# A minibinder against a Leptospira Panacea domain protein

The binder covered a largely hydrophobic surface of strands, helices and loops that extended to the target's C-terminal tail. The target was the antitoxin SocA-like Panacea domain-containing protein from Leptospira, possibly just one domain of it. All structures and binding effects were predicted from modelled interfaces, and none was measured.

Target sequence: MEKLLEVISFILQKSPNGRDRLSLSKLIYYSDGVYFQKNAKLITNQTYIHLEDSPCALDLQSALLHLRKNGLIDIHPRLTEKGISGFQIVWTGEPGEEAVDLNRQEKRIIRKVLENFKNAVYDENRVYPNLYENYIISPLFAEIPFSMDTLNTKIHFFKRKTLLNISGKIFKVLFSE

Starting binder, 63 residues: MTAEEFEKKLLDLGYNSKAAKKGAKIYKELVKITKDEKKAKKIFALIASQAAEEFDIEPPDEL

A model of the two together, with the target as the first chain:
């Protein structure tokens, strides 16, 4: 979790207007994915889960709660004429408090991902098609792999279809009220 | 933790009976999917936090 905290801190300090939760979740995933493509390991060592709207680090919620508890971020609803439109996460720690445990390659990769997404975090398929594909083909609520193992694909495909049908229906029904 | 224990934890966190029952049902399905109770708790926290903006539901602070 320590490296996850560092990556979140680095991204948010590079984002003067803050980030919504969905954008932050995606930027962390693609930063780790690009790093994996070069180094065969992750910056954060996180497990990533296929959530309905984004790939998401398993410990993201714990990490955000920890940063807020320590006064380093603020999380507030973004208000519109129609009510709440997401949550904005803003760095509130000291300016220039950088990620001390991130090395030069890690920082360079995160900066490149931020630049490639500067105006459109929702254009993932165009910017990082292979990492987007890994997220899309993974079953809902399952772990997203970073290397495609062809031996397991057919078995997971059959089980994945069944799990998506059950889990997605239950989630929407139970939280639609 | 069992689904019943998870429901009680949600009630202790201030969720109403209907929300606690629905949450425990989702947790039970997540345990079946992941075969890992610790992972299921973490995924539930992610889902609840992601749903908060759409359903005006405060996610649990600790599980």
């Amino acid at each position: 979790m320590e490296k996850l905290l560092e990556v979140i801190s680095f991204i948010l300090q590079k984002s003067p207007n803050g980030r919504d939760r969905l954008s932050l979740s995606k930027l962390i995933y693609y930063s780790d994915g690009v790093y994996f493509q070069k180094n065969a390991k992750l910056i954060t060592n996180q497990t990533y889960i296929h959530l309905e709207d984004s790939p998401c680090a398993l410990d993201l919620q714990s990490a955000l709660l920890h940063l807020r508890k320590n006064g380093l971020i603020d999380i507030h609803p973004r208000l519109t004429e129609k009510g709440i439109s997401g949550f904005q996460i803003v760095w509130t720690g000291e300016p220039g408090e950088e990620a001390v445990d991130l090395n030069r390659q890690e920082k360079r990769i995160i900066r490149k991902v931020l630049e490639n997404f500067k105006n459109a975090v929702y254009d993932e398929n165009r910017v990082y098609p292979n990492l987007y594909e890994n997220y899309i083909i993974s079953p809902l609520f399952a772990e997203i792999p970073f290397s495609m193992d062809t031996l397991n694909t057919k078995i997971h495909f059959f089980k994945r279809k069944t799990l998506l049908n059950i889990s997605g229906k239950i989630f929407k029904v139970l939280f639609s009220e | 933790m069992t689904a019943e224990e998870f429901e009680k934890k949600l009630l202790d966190l201030g969720y109403n009976s209907k929300a606690a029952k629905k949450g425990a049902k989702i947790y039970k399905e997540l345990v079946k999917i992941t075969k890992d109770e610790k992972k299921a708790k973490k995924i539930f926290a992610l889902i609840a936090s992601q749903a908060a903006e759409e359903f005006d539901i405060e996610p649990p602070d600790e599980l």

At the start, the binder's helix 3 lay against the target's Ile49, Leu51, Cys56, Leu58, Phe141 and Phe171, while helix 2 reached Ile170 and the terminal Glu177. Each trial mutated the best design so far, called the parent sequence.

## The edges of the interface

In trial 1, with K22W and A52I, the binder was predicted to bind the target less avidly. Its Lys22, in helix 2, had grazed the target's Val173, Leu174 and Glu177, and Ala52, in helix 3, had grazed Phe87. The variant could not be placed reliably, so its contacts were unknown. Added bulk at either site may have been responsible.

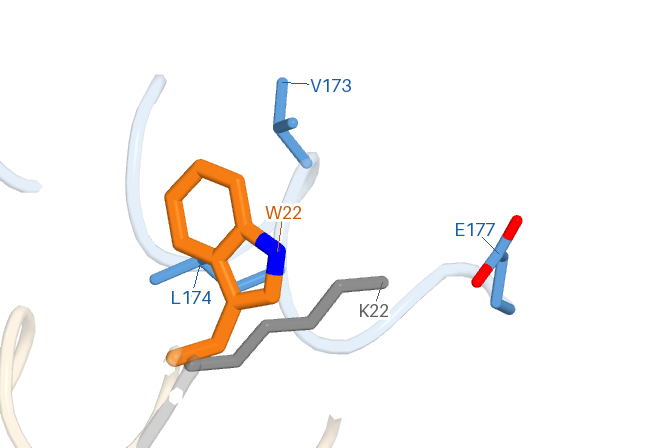
K22W, overlaid on the parent's pose near target Val173, Leu174 and Glu177, with the old side chain gray, the new one orange and target residues blue. Only one of the repeated predictions is pictured each time, with dashes for its possible hydrogen bonds; only those that persist from model to model count as bonds in the text.

In trial 2, the F44L and D56E form was predicted to perform worse against the target than the parent sequence. The binder's Phe44, in helix 3, had no consistent target contact, and its loop residue Asp56 only brushed target Ile84. Again the pose was uncertain, and the contacts did not explain the decline.

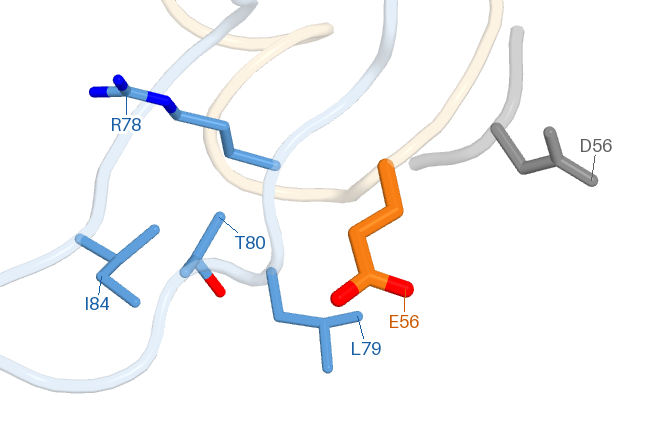
D56E with target Arg78, Leu79, Thr80 and Ile84.

## The middle of helix 3

In trial 3, predicted affinity after S49A and Q50F stood far above that of the parent sequence. The binder's Ser49 had hydrogen-bonded to target Gln61, whereas Ala49 rested against Arg21. Its Gln50 had only skimmed the target, but Phe50 settled against target Arg21, Leu22, Leu51 and Cys56. An aromatic ring plausibly filled this mostly nonpolar site better than an amide, although the trial could not divide the credit. Both mutations were carried forward.

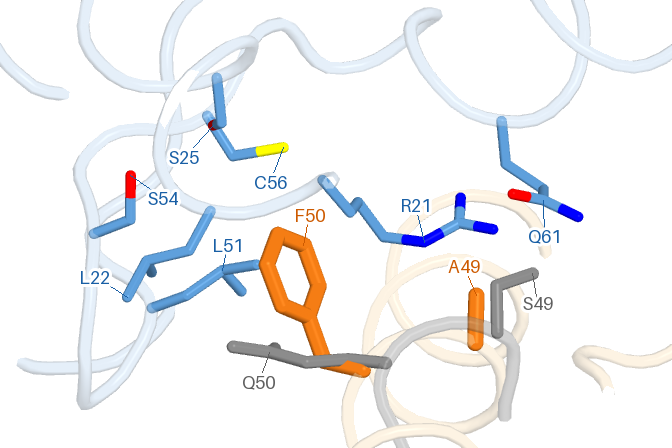
Q50F and S49A among target Arg21, Leu22, Leu51, Cys56 and Gln61.

In trial 4, the A48K variant's affinity was on par with the parent's in silico. The binder's Ala48 had lain just within reach of target Leu174 and Phe175. Lys48 leaned on Leu174, but binder Leu46 lost target Leu60 and binder Ile47 lost Phe171. These changes may have cancelled out, and Ala48 stayed.

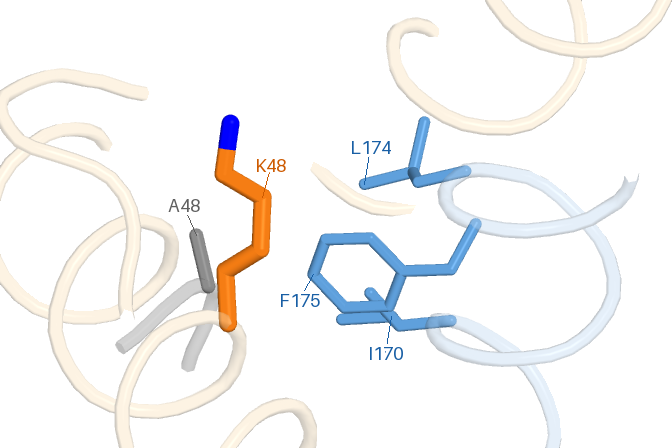
A48K beside target Ile170, Leu174 and Phe175.

## Around the target's C-terminal tail

In trial 5, with A19H, the binder was expected to bind more avidly. Its Ala19, in helix 2, had made only glancing contact with target Val173 and Leu174. His19 lay against Phe175 and hydrogen-bonded to its backbone, while binder Lys22 gained hydrogen bonds to Val173 and Ser176. Histidine offers both a flat ring and polar nitrogens, which probably suited a tail presenting greasy side chains beside an exposed backbone. The mutation was kept.

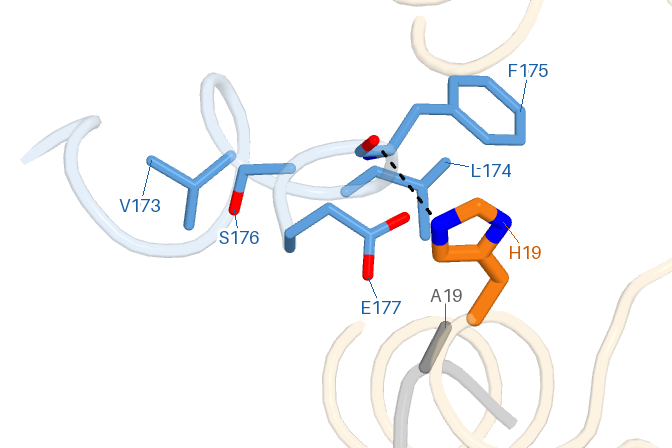
A19H beside the target segment from Val173 to Glu177.

In trial 6, the F55N form was predicted to outperform the parent sequence. At the end of helix 3, the binder's Phe55 had touched target Phe175 and Ser176, and Asn55 retained only Phe175. Those contacts did not explain the gain, though a small polar residue may sit more comfortably at a helix end. Asn55 joined the parent sequence.

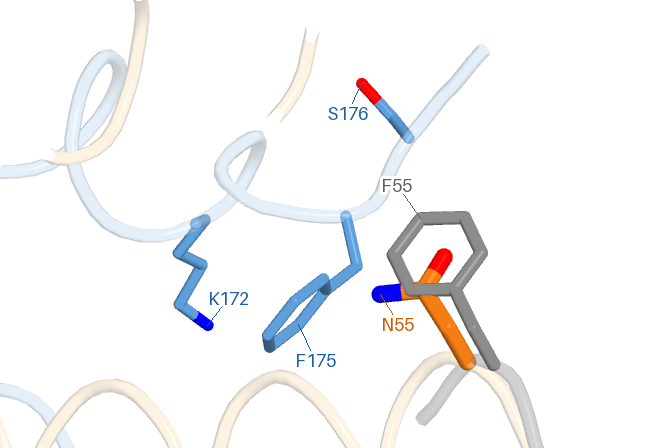
F55N near target Lys172, Phe175 and Ser176.

In trial 7, computed affinity after Y15W stood above that of the parent sequence. The binder's Tyr15, in the loop before helix 2, had contacted target Phe175, while Trp15 spanned both Leu174 and Phe175. The larger indole ring likely covered more of this hydrophobic pair, even though binder Phe44 lost its contact with Leu174. Trp15 was retained.

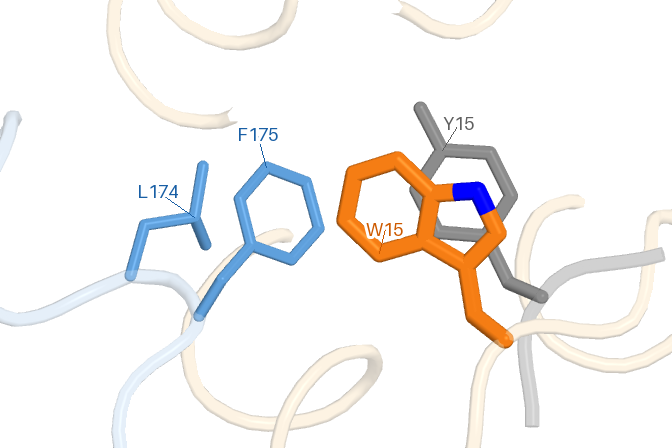
Y15W against target Leu174 and Phe175.

## Helix 3 and the target's Phe171

In trial 8, the affinity of the I47A and E53A variant declined sharply in silico. The binder's Ile47 had bridged target Phe141 and Phe171, but Ala47 reached only Phe171. Its Glu53 had formed a salt bridge with target Arg21 and lain against Phe87, whereas Ala53 merely brushed Gly86 and Phe87. Hydrophobic packing and a charge pair disappeared together, so either loss could have mattered. Neither mutation was kept.

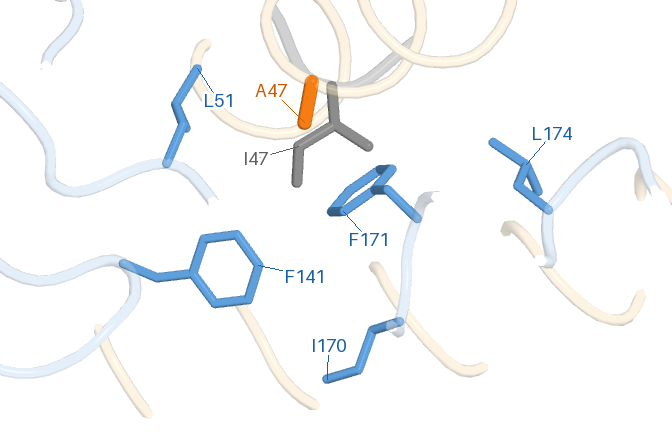
I47A among target Leu51, Phe141, Ile170, Phe171 and Leu174.

In trial 9, with F50E and E54D, the binder was predicted to bind far less avidly. Of the target residues around binder Phe50, which now included Phe171, Glu50 held only Phe171, and it brought a negative charge close to the target's Asp53. The binder's shorter Asp54 remained near that same acid but lost the salt bridge to target Lys169 and the contact with Lys172 that Glu54 had made. Lost packing and charge repulsion probably compounded each other, and the pair was discarded.

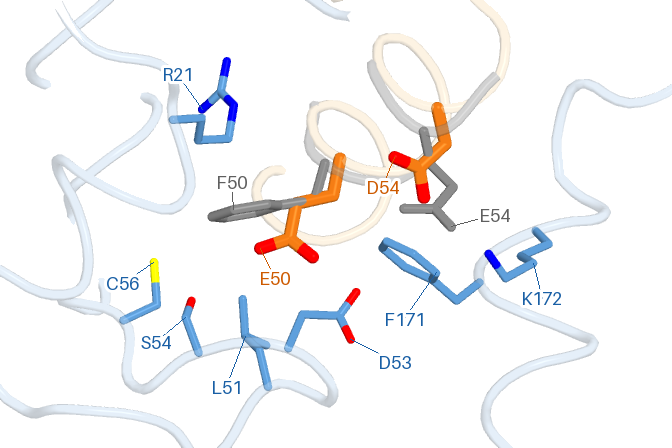
F50E and E54D near target Arg21, Leu51, Asp53, Phe171 and Lys172.

In trial 10, the A51I form was predicted to perform worse than the parent sequence. The binder's Ala51 had nestled against target Phe171, Leu174 and Phe175. Ile51 lost Leu174, and neighbouring binder Phe50 lost Phe171. A branched side chain seemed too large for this close approach, despite a new salt bridge from binder Glu54 to target Lys172. Ala51 remained.

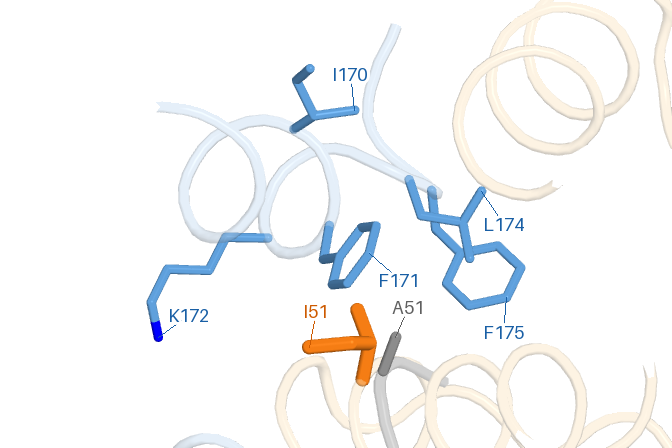
A51I beside target Phe171, Leu174 and Phe175.

## The binder's C-terminal loop

In trial 11, modelled affinity after E58R stood level with that of the parent sequence. The binder's Glu58 had formed a salt bridge with target Arg68, and Arg58 put a like charge there instead, while keeping the contact with Phe87. That a charge reversal made so little difference suggested that this pair, perhaps screened by water, contributed little. Glu58 was left in place.

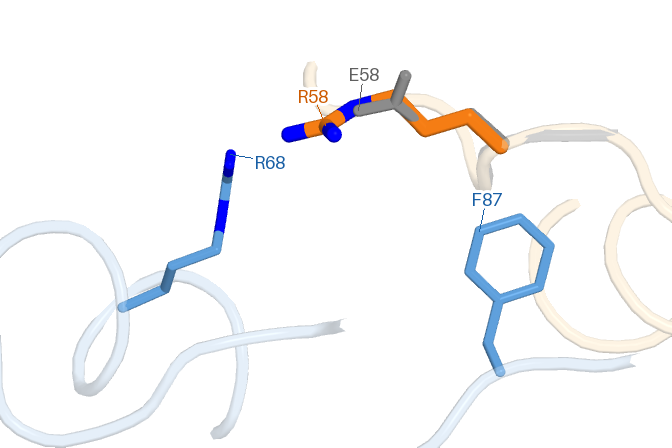
E58R with target Arg68 and Phe87.

## The hydrophobic centre

In trial 12, the F50M variant's affinity fell far below the parent's in silico. The binder's Met50 still touched target Leu51 and Phe171 but gave up Arg21, Leu22 and Cys56. Binder Ala49 and Glu53 also lost their packing against Arg21. This single mutation isolated the value of Phe50, which stayed. Since glutamine, glutamate and methionine all belonged to poorer designs, the site appeared to need a broad, rigid ring as well as hydrophobicity.

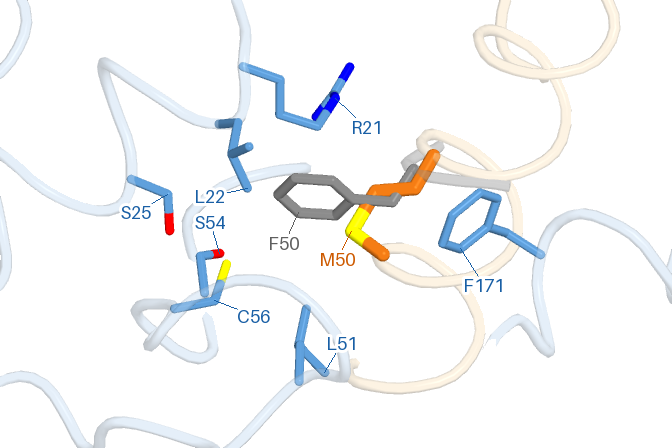
F50M among target Arg21, Leu22, Leu51, Cys56 and Phe171.

In trial 13, with E29S and I47L, the binder was expected to bind much less avidly. Its Glu29, in helix 2, had rested on target Leu164, whereas Ser29 had no lasting partner. Binder Leu47 kept target Phe141 and Phe171 and added Leu51, but binder Ile43 lost Leu58 and Glu54 lost its salt bridge to Lys169. The shortened residue 29 or the altered branching at 47 could each have disturbed the fit. Both were dropped.

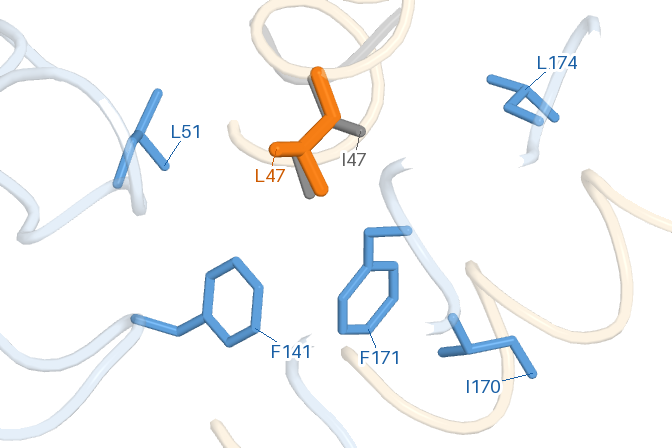
I47L among target Leu51, Phe141, Ile170, Phe171 and Leu174.

## The face of helix 2

In trial 14, the K22R form was predicted to perform on a par with the parent sequence. The binder's Lys22 had hydrogen-bonded to target Ser176 and the Val173 backbone while lying along Leu174. Arg22 preserved these interactions and added a hydrogen bond to the Leu174 backbone. Either long, flexible donor apparently served, unlike the tryptophan of trial 1, though that had not been tested alone. Lys22 stayed.

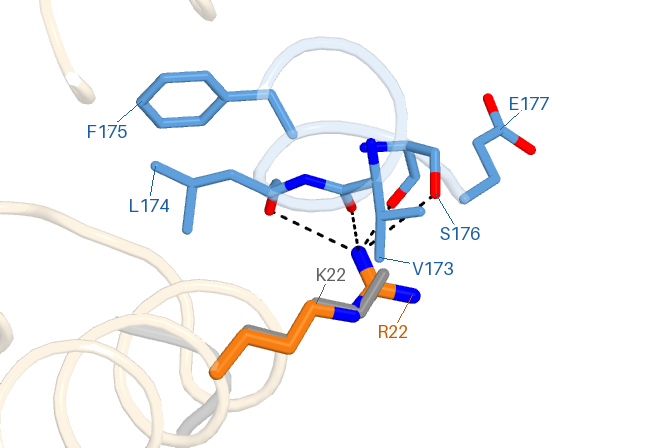
K22R beside the target segment from Val173 to Glu177.

In trial 15, predicted affinity after G23D stood far below that of the parent sequence. The binder's Gly23 had sat at the fringe of target Leu174, and Asp23 grazed Ile170 and Phe171. Binder His19 and Lys22 lost their hydrogen bonds to the backbones of target Phe175 and Val173, respectively. A carboxylate facing hydrophobic residues probably unsettled the neighbouring tail, so the glycine was kept.

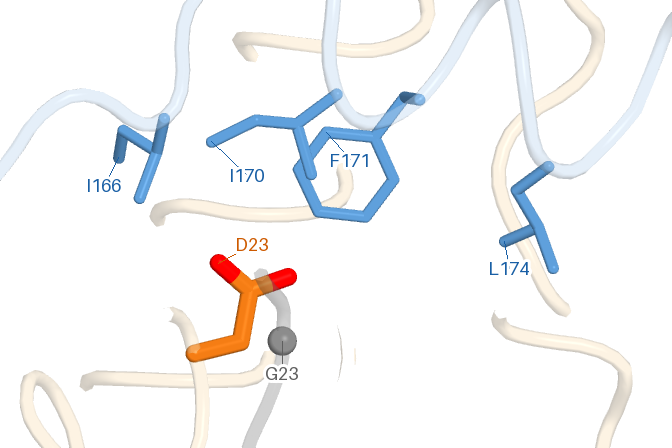
G23D facing target Ile166, Ile170, Phe171 and Leu174.

## Helix 3 against the target's strands

In trial 16, the affinity of the I43A and L46I variant declined in silico. The binder's Ile43 had pressed against target Ile49 and Leu58, which Ala43 scarcely reached. Its Leu46 had contacted target Leu51, Cys56, Leu58, Leu60 and Gln61, but Ile46 retained only Cys56 and Leu58. Both mutations thinned the packing, a likely cause of the decline, and neither was adopted.

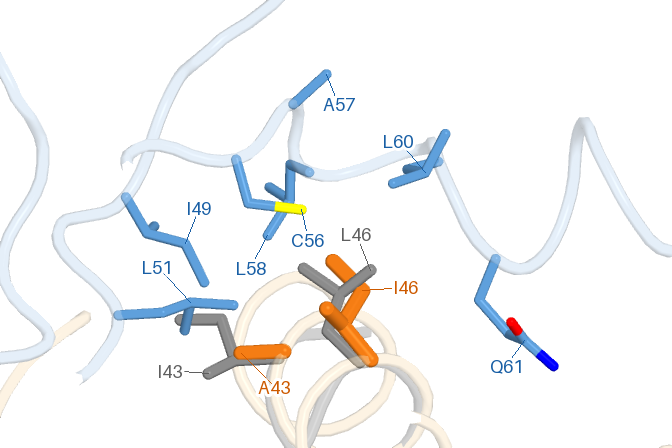
L46I and I43A against target Ile49, Leu51, Cys56, Leu58, Leu60 and Gln61.

## What the target favors

The best design was the one from trial 7, carrying Y15W, A19H, S49A, Q50F and F55N. It was predicted to bind far better than the starting design, with a confidently modelled interface in which binder Asn55 hydrogen-bonded to the backbone of target Phe171.

Final binder: MTAEEFEKKLLDLGWNSKHAKKGAKIYKELVKITKDEKKAKKIFALIAAFAAEENDIEPPDEL

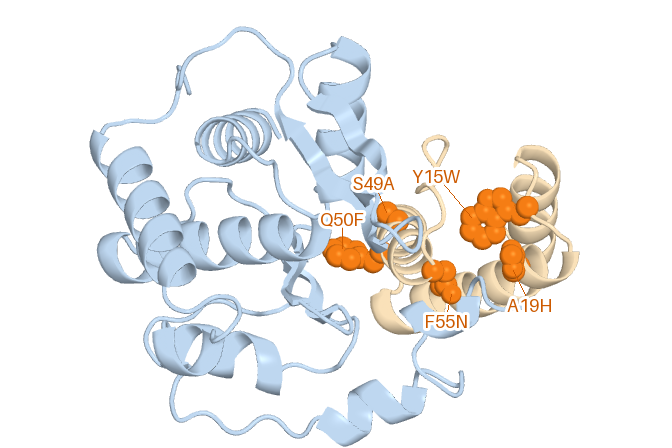
The final complex, with the target pale blue, the binder pale orange and the side chains that differ from the start as orange spheres.

The predictions favored a hydrophobic helix 3 centred on binder Phe50, whose ring lay among target Arg21, Leu22, Leu51, Cys56 and Phe171. Binder Ile43, Leu46 and Ile47 extended this surface, and Glu53 and Glu54 paired with target Arg21 and Lys169. These five were changed only in double mutations, so their individual worth remained uncertain.

At the target's tail, the predictions favored a large aromatic at binder position 15, histidine at 19 and lysine or arginine at 22, combining cover for target Leu174 and Phe175 with backbone hydrogen bonds. They preferred asparagine to phenylalanine at binder position 55 and small residues at 23 and 51, while 48 and 58 tolerated the changes tried. The things to avoid were a nonaromatic residue at binder position 50, branched bulk at 51 and an acid at 23.